# Mutations at the interface of an antibody Fv with FlbD

Target, the flagellar protein FlbD from Micrococcales: MIVVTRLDGRHFAVNPDLIERIFESPDTTLVMADGARFIVTEAMVEVIEKIAHFRARVISIAYNDDDEGATTRTSPRLSIIHPTGPAGGATTGGH

Starting antibody Fv: VH: QITLKESGPTLVKPTQTLTLTCTVSGFSLSYSSVHWIRQPPGKALEWLGVIGIPGKKHYNAAFMSRLTITKDNSKNQVVLTMNNMDPVDTATYYCARLNNQLKALDYWGQGTLVTVSS VL: DIQMTQSPSSLSASVGDRVTITCKASQDDIYFLAWYQQKPGKAPKLLIYDASKRYTGVPDRFSGSGYGTDFTFTISSLQPEDIATYFCQQSNEEPYTFGQGTKLEIK

Co-folded model of the target and the binder:
Amino acid sequence: MIVVTRLDGRHFAVNPDLIERIFESPDTTLVMADGARFIVTEAMVEVIEKIAHFRARVISIAYNDDDEGATTRTSPRLSIIHPTGPAGGATTGGH
Amino acid sequence: QITLKESGPTLVKPTQTLTLTCTVSGFSLSYSSVHWIRQPPGKALEWLGVIGIPGKKHYNAAFMSRLTITKDNSKNQVVLTMNNMDPVDTATYYCARLNNQLKALDYWGQGTLVTVSS
Amino acid sequence: DIQMTQSPSSLSASVGDRVTITCKASQDDIYFLAWYQQKPGKAPKLLIYDASKRYTGVPDRFSGSGYGTDFTFTISSLQPEDIATYFCQQSNEEPYTFGQGTKLEIK
């Protein structure tokens, strides 16, 4: 979800995966996949930046959740950890 | 009742500056943009420009060097200024409201004929 | 700039006839397409928006269709009061551009 601003100044959240098109002529118009239209005060480039930031944040949370769920490896996957002492070499001490 | 009305001089000499005022009623310039369009006698409509709701100015590149559009939301006025007028600029000048949901010009002023001649 | 090309430039028809006017855009994906009626000495009036949707108070005989680059405006049964010039117009991007107009006359 990204937060955008209506012409009256009220905020609302929109699912960026459902934005089909963005027009700026002159006001930024979000055309949704179902045909709904939202007029927002943000410039088109600002909306695009919000979408990019949202997707970057989703990726960042996924890595943090994977790290928390995997319980403390330096490499989240294919990393080698031996819980009961050394059983053989990892290349960089973590495998 | 939504209305728009253009006012200003009807005769301008070459090289002079044209100033037209669009006075609106029945809607707020805080929620709708007003566009300037002209129609030379017997010719197609030409879009001149708009001042957007947050105040960003959008001009047709063909006129942008001599065009200024301003607005005063409290006076319900949108003002067109066009420098260095030429006889080819003789036209009927309209202001029109963009219906932002329809993305169409749903209300137009009656227009004012501006003649540019010596 | 998106060019809008109308056909025909002028048209003569009888009362009760079906009239068709076409408008072609120089770019694909025209989403906001409107049709206007202009009578002599008067400002344009909005008839159709979104290519096919009738504006409030517009009689049923007026309709529009099309998508992308090719758009059609139709008067299903011409009436005497329909003598006017008709324009298409795009609002996809600035500058807004208009077709050159189709002058409709009654035979």

The site on FlbD comprises strand residues Arg21, Phe23, Glu24, Thr29, Val31, Arg37 and Ile39, and loop residues Leu7, Asp8, Ser25, Pro26, Asp27 and Thr41. Numbering is sequential along each chain. All structures and binding outcomes here are predictions, with no experimental measurements behind them. Each variant is made from the template, the best design up to that point.

## The light-chain loops and CDR-H2

Variant 1 changes light-chain tyrosine 31 to arginine (CDR-L1) and serine 91 to aspartate (CDR-L3), and predicted binding is far weaker. In the template, the tyrosine lies against target Arg21, Phe23 and Val31, and the serine's backbone hydrogen-bonds to target Ser25. The variant has no reliably modelled complex, so its contacts are unknown.

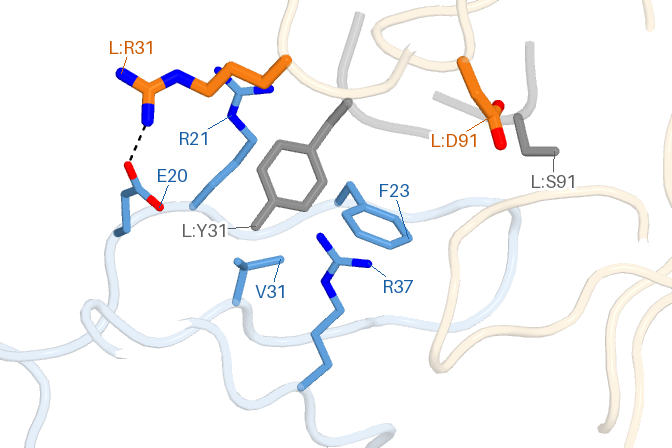
Light-chain tyrosine 31 to arginine and serine 91 to aspartate, with old side chains gray, new ones orange, and target residues including Arg21, Phe23 and Val31 blue. These views use one predicted model apiece and draw its polar contacts as dashes; the discussion ignores those that don't recur across predictions.

Variant 2 changes heavy-chain glycine 52 to serine (CDR-H2) and light-chain asparagine 92 to aspartate (CDR-L3). Computed binding goes up, and both mutations enter the template. Glancing contacts become closer packing, the serine against target Pro26 and the aspartate against target Phe23. Target Asp27 gains a hydrogen bond from the heavy-chain Ile53 backbone and loses that from heavy-chain Asn100. This comparison cannot assign the gain to either mutation.

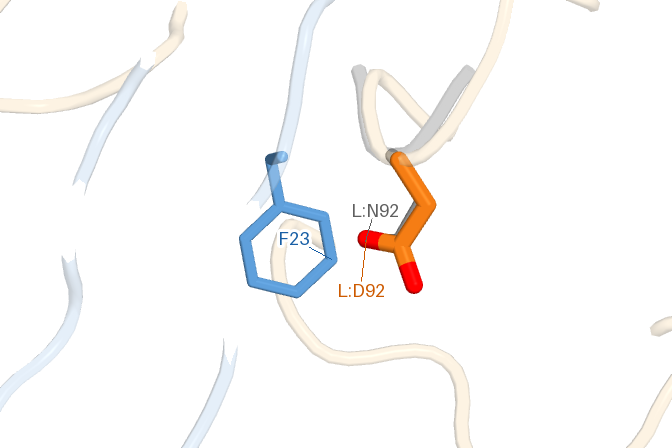
Light-chain asparagine 92 to aspartate, with target Phe23.

Variant 3 returns light-chain aspartate 92 to asparagine and changes light-chain glutamate 94 to aspartate. Predicted binding is about the same, and the template stands. Asparagine still meets target Phe23, while the shorter acid withdraws from target Ser25 and Pro26. New contacts, including a salt bridge from heavy-chain Lys56 to target Glu24, may compensate.

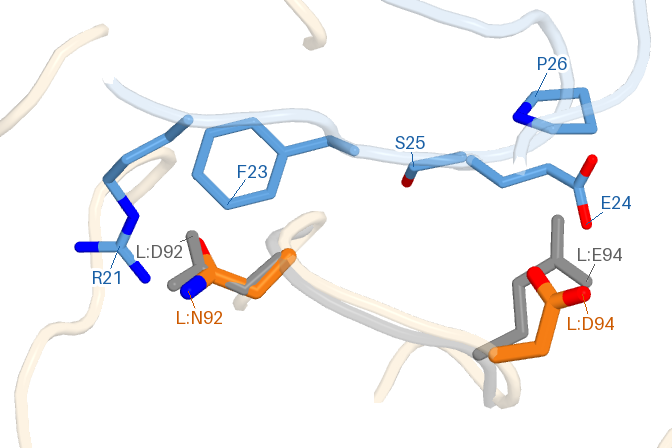
Light-chain aspartate 92 to asparagine and glutamate 94 to aspartate, with target Phe23 through Pro26.

## CDR-H3 and the strand face

Variant 4, heavy-chain leucine 102 to isoleucine (CDR-H3) with light-chain isoleucine 30 to proline (CDR-L1), leaves computed binding essentially unchanged and is not kept. Either heavy-chain side chain only grazes target Arg37, and neither light-chain residue makes a lasting contact, which probably explains the tolerance.

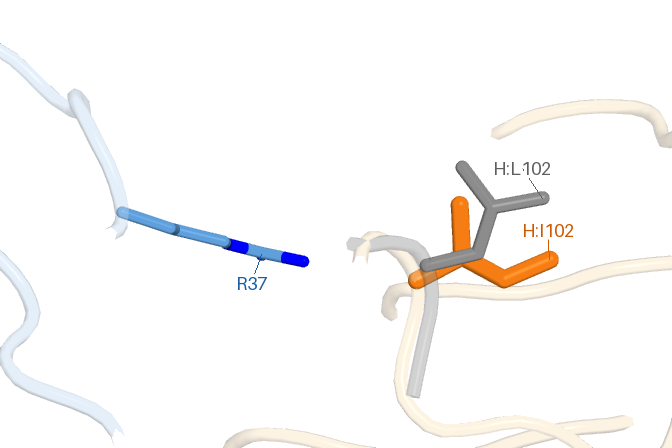
Heavy-chain leucine 102 to isoleucine, with target Arg37.

Variant 5, heavy-chain lysine 103 to glycine (CDR-H3), is predicted to weaken binding greatly. The lysine rests against target Thr29 and hydrogen-bonds to it, whereas glycine only brushes target Phe23 and Ser25. The Fv shifts, gaining other contacts but losing those of heavy-chain Tyr31 with target Leu7 and Asp8, and of heavy-chain Ser52 with target Pro26. The long side chain appears to hold the binder in register.

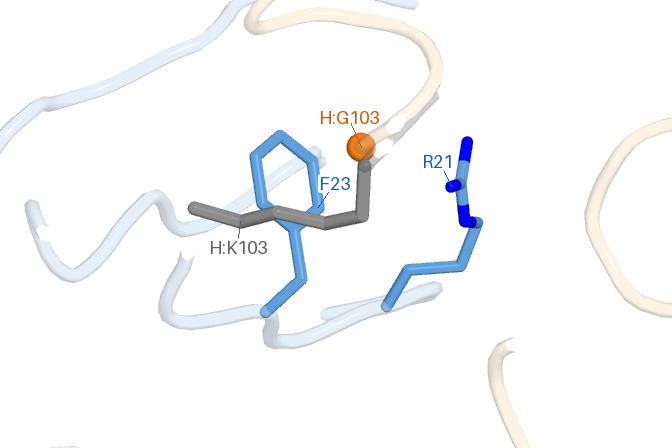
Heavy-chain lysine 103 to glycine, with target Arg21 and Phe23 and the old binder superposed on the new pose.

Variant 6 changes heavy-chain serine 33 to lysine (CDR-H1) and light-chain aspartate 50 to glutamate (CDR-L2). Computed binding goes down sharply, and no dependable pose emerges. The serine sits at the fringe of target Pro26 and Asp27, and the aspartate forms a salt bridge with target Arg37. Longer side chains might crowd the loop or misalign the bridge.

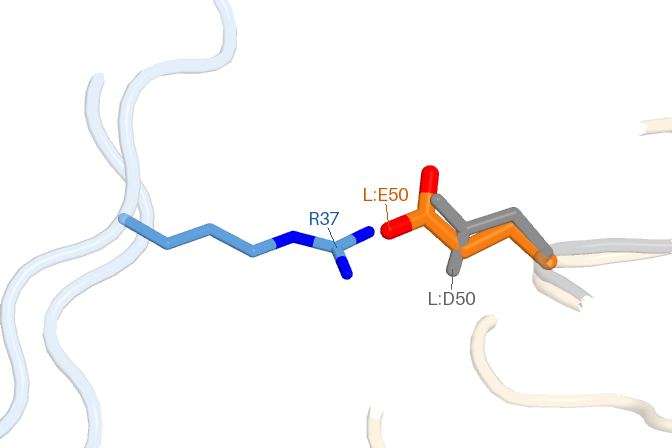
Light-chain aspartate 50 to glutamate, with target Arg37 and the variant superposed on the template's pose.

Variant 7 changes light-chain aspartate 29 to lysine and phenylalanine 32 to isoleucine, both in CDR-L1, and predicted binding is weaker. The aspartate's backbone hydrogen bond to target Arg21 disappears. Isoleucine keeps the ring's contact with target Phe23 but not Arg37, and neighbouring packing loosens. Either a positive charge near arginine or the loss of a flat ring could contribute.

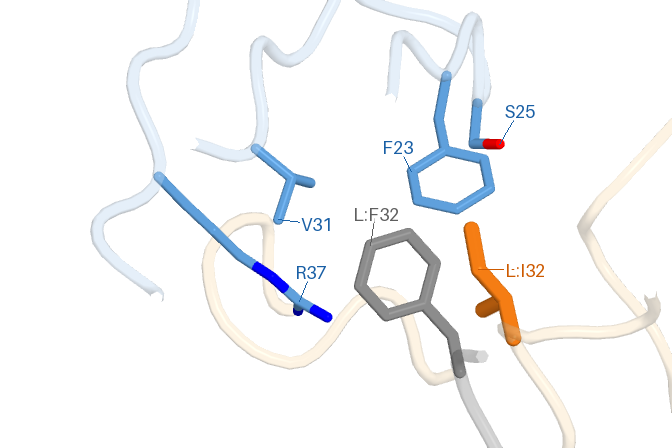
Light-chain phenylalanine 32 to isoleucine, with target Phe23, Val31 and Arg37.

Variant 8, heavy-chain lysine 103 to leucine with light-chain serine 91 to arginine, gives far weaker predicted binding. The Fv cannot be placed with confidence. Leucine cannot reproduce the lysine's hydrogen bond to target Thr29, and arginine may be too bulky where the serine approaches target Ser25.

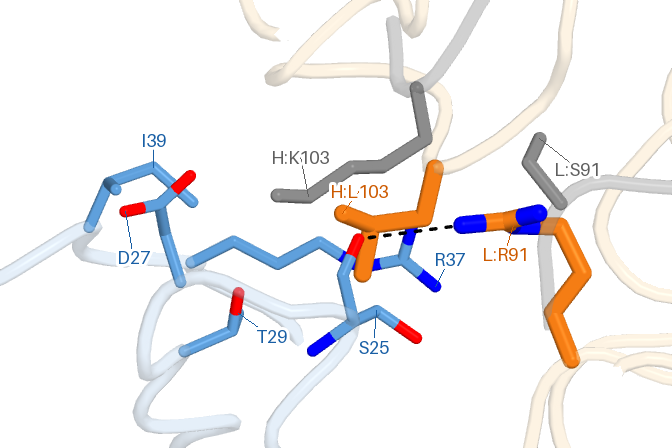
Heavy-chain lysine 103 to leucine and light-chain serine 91 to arginine, with target Ser25, Asp27 and Thr29.

In variant 9, light-chain tyrosine 31 to arginine accompanies light-chain phenylalanine 32 to tyrosine, and computed binding drops steeply. The new tyrosine preserves packing with target Phe23 and Arg37. The arginine forms a salt bridge with target Glu20, but gives up target Phe23 and Val31 and brings its charge close to target Arg21. Together with variant 1, this suggests that the patch prefers an aromatic ring, although arginine is never tested alone.

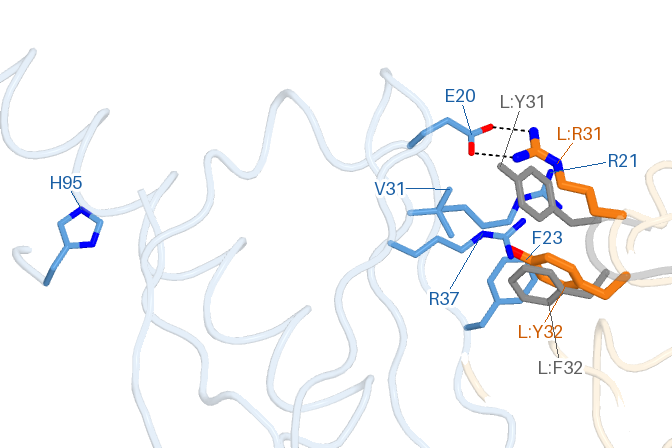
Light-chain tyrosine 31 to arginine and phenylalanine 32 to tyrosine, with target Glu20, Arg21, Phe23 and Arg37.

## CDR-H2 and the Pro26 loop of FlbD

Variant 10 reverts heavy-chain serine 52 to glycine, which is predicted to weaken binding severely. The side chain that meets target Pro26 is gone, and no trustworthy pose remains. This isolates the serine as important in the present template. The contacts do not explain the size of the loss, since the starting design adopts a pose with glycine here.

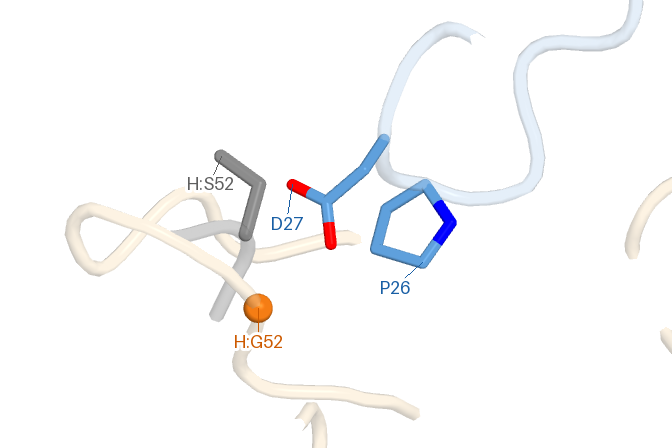
Heavy-chain serine 52 to glycine, with target Pro26 and Asp27.

Variant 11 pairs heavy-chain serine 52 to arginine with light-chain tyrosine 96 to aspartate (CDR-L3). Predicted binding is much weaker, and the arrangement of the complex is uncertain. Arginine may not fit the serine's place beside target Pro26, while aspartate removes a side chain that covers target Ser25 and hydrogen-bonds to its backbone.

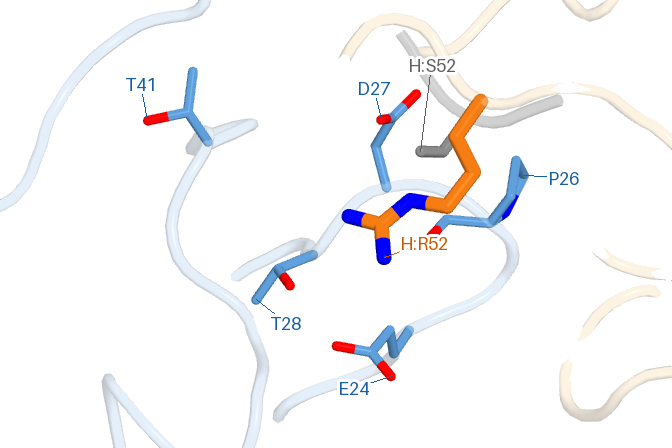
Heavy-chain serine 52 to arginine, with target Glu24, Pro26 and Asp27.

Variant 12, heavy-chain proline 54 to valine (CDR-H2), is predicted to strengthen binding and becomes the template. Proline only skims target Asp27 and Thr41, whereas valine settles against Thr41. With no other contact changing, a closer fit between these small branched side chains is the likely reason.

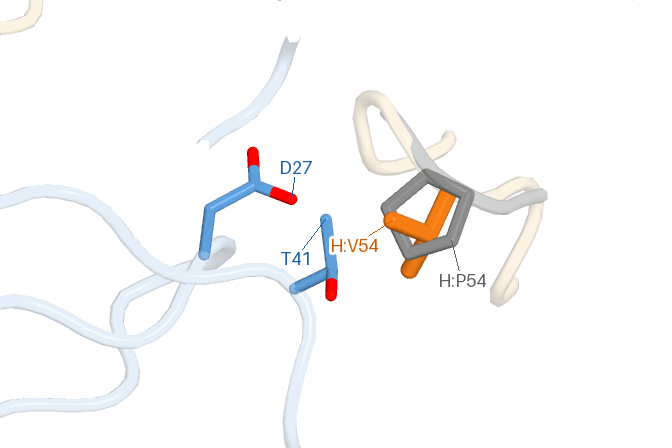
Heavy-chain proline 54 to valine, with target Asp27 and Thr41.

Variant 13 changes heavy-chain histidine 58 to asparagine (CDR-H2) and asparagine 100 to phenylalanine (CDR-H3), and computed binding goes down. The histidine's packing against target Pro26 largely disappears, and phenylalanine meets target Ile39 as its predecessor does. Heavy-chain Lys103 also leaves target Thr29 for Ser25. Its new hydrogen bonds and a salt bridge from heavy-chain Lys56 to target Glu24 apparently fail to offset the losses.

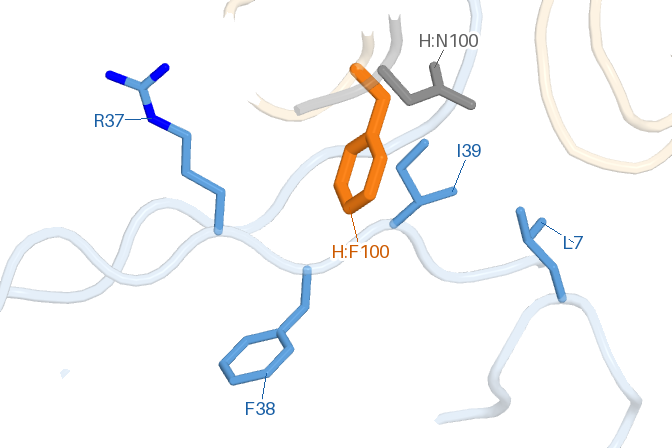
Heavy-chain asparagine 100 to phenylalanine, with target Leu7, Arg37 and Ile39.

With heavy-chain valine 50 to leucine and serine 52 to valine, both in CDR-H2, variant 14 has far weaker predicted binding. Both positions still touch target Pro26. However, heavy-chain Ile53 loses target Asp27 and heavy-chain Val54 loses target Thr41, although heavy-chain Asn100 regains its hydrogen bond. The added bulk may prop the loop away from FlbD.

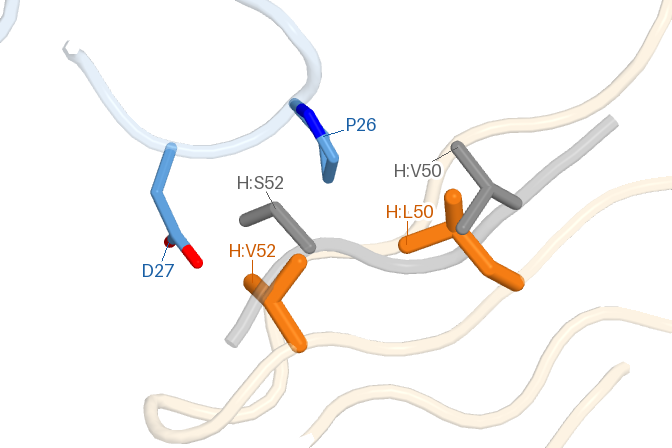
Heavy-chain valine 50 to leucine and serine 52 to valine, with target Pro26 and Asp27.

## The light-chain aromatic residues

Variant 15 changes light-chain tyrosine 31 to phenylalanine and aspartate 92 to threonine. Computed binding stays about level, and the template is retained. Phenylalanine covers target Arg21, Phe23 and Val31 as tyrosine does, and threonine keeps the contact with target Phe23. The tyrosine hydroxyl thus seems dispensable.

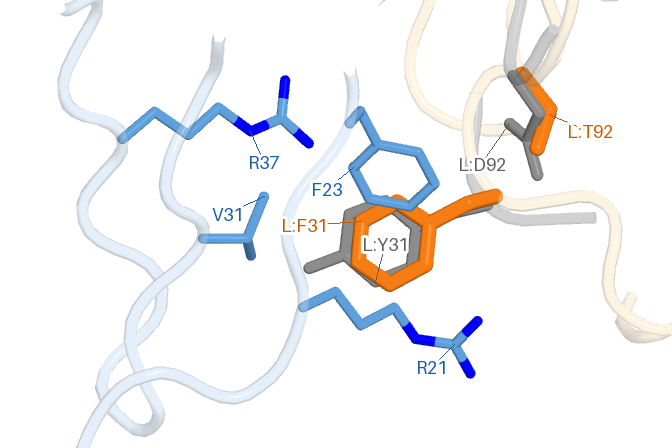
Light-chain tyrosine 31 to phenylalanine and aspartate 92 to threonine, with target Arg21, Phe23 and Val31.

Variant 16 changes light-chain glutamate 94 to threonine and tyrosine 96 to phenylalanine, both in CDR-L3. Predicted binding is stronger, and both are carried forward. Threonine retains contact with target Pro26 but not Ser25, while phenylalanine lies against target Ser25 without the tyrosine's hydrogen bond. Heavy-chain Lys103 now bonds to that serine's side chain and backbone, and the heavy-chain Val54 backbone bonds to target Asp27. Removing the hydroxyl may free the serine for the lysine, but the mutations are not separated.

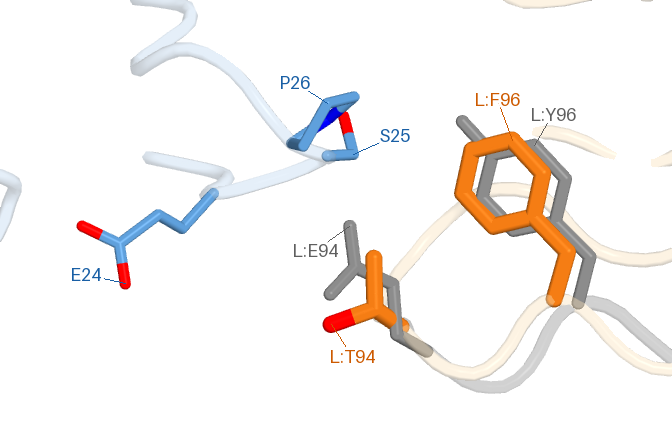
Light-chain glutamate 94 to threonine and tyrosine 96 to phenylalanine, with target Glu24, Ser25 and Pro26.

Variant 17, heavy-chain serine 52 to aspartate with light-chain phenylalanine 32 to serine, sends computed binding far down. Aspartate still meets target Pro26 but sits near the like charge of target Asp27, which loses its bond to heavy-chain Val54. The new serine cannot replace the ring against target Phe23 and Arg37, and adjacent CDR-L1 contacts lapse. Repulsion and lost packing are both plausible causes.

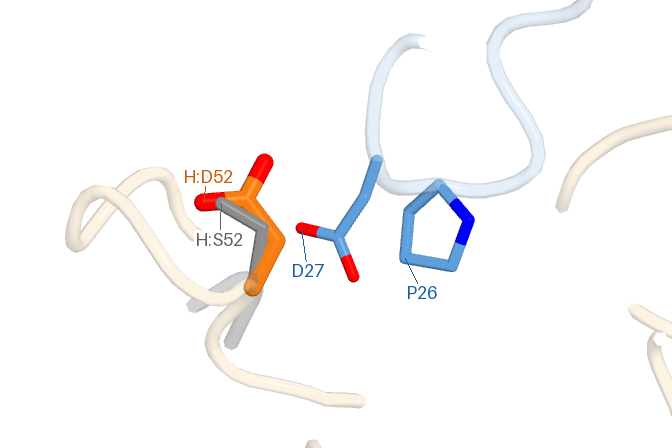
Heavy-chain serine 52 to aspartate, with target Pro26 and Asp27.

## The whole interface

The best design overall is variant 16: VH: QITLKESGPTLVKPTQTLTLTCTVSGFSLSYSSVHWIRQPPGKALEWLGVISIVGKKHYNAAFMSRLTITKDNSKNQVVLTMNNMDPVDTATYYCARLNNQLKALDYWGQGTLVTVSS VL: DIQMTQSPSSLSASVGDRVTITCKASQDDIYFLAWYQQKPGKAPKLLIYDASKRYTGVPDRFSGSGYGTDFTFTISSLQPEDIATYFCQQSDETPFTFGQGTKLEIK

It differs from the start by heavy-chain Ser52 and Val54 and light-chain Asp92, Thr94 and Phe96. Its predicted binding is far stronger, and its interface is modelled with confidence.

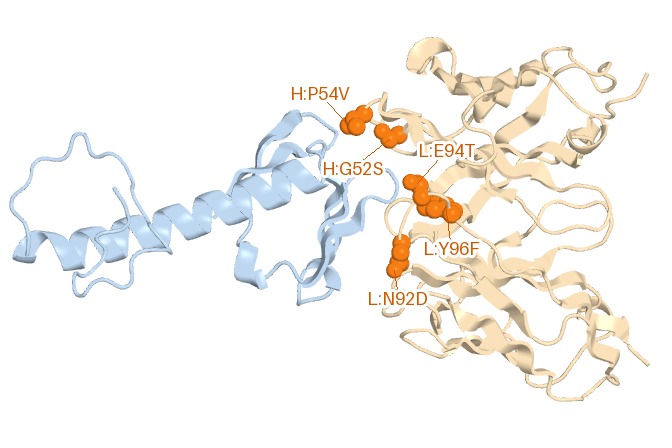
The final complex, with FlbD pale blue, the Fv pale orange, and side chains that differ from the start as orange spheres.

Around the target's Ser25 to Asp27 loop, the predictions favor a close fit. They prefer serine at heavy-chain 52, with heavy-chain Val50 and His58 alongside it on target Pro26, and valine at heavy-chain 54 against target Thr41. They also favor lysine at heavy-chain 103 to hydrogen-bond with target Thr29 and Ser25, and the uncharged pair of light-chain Thr94 and Phe96.

On the strand face, they favor aromatic rings at light-chain 31 and 32 around target Phe23, and keeping light-chain Asp50 opposite target Arg37. Light-chain 30 and 92 and heavy-chain 102 appear tolerant of the substitutions tried.

The predictions argue most directly against glycine at heavy-chain 52 or 103. Paired mutations also caution against bulk or charge at heavy-chain 52 and light-chain 91, positive charge near target Arg21, and removal of either CDR-L1 ring.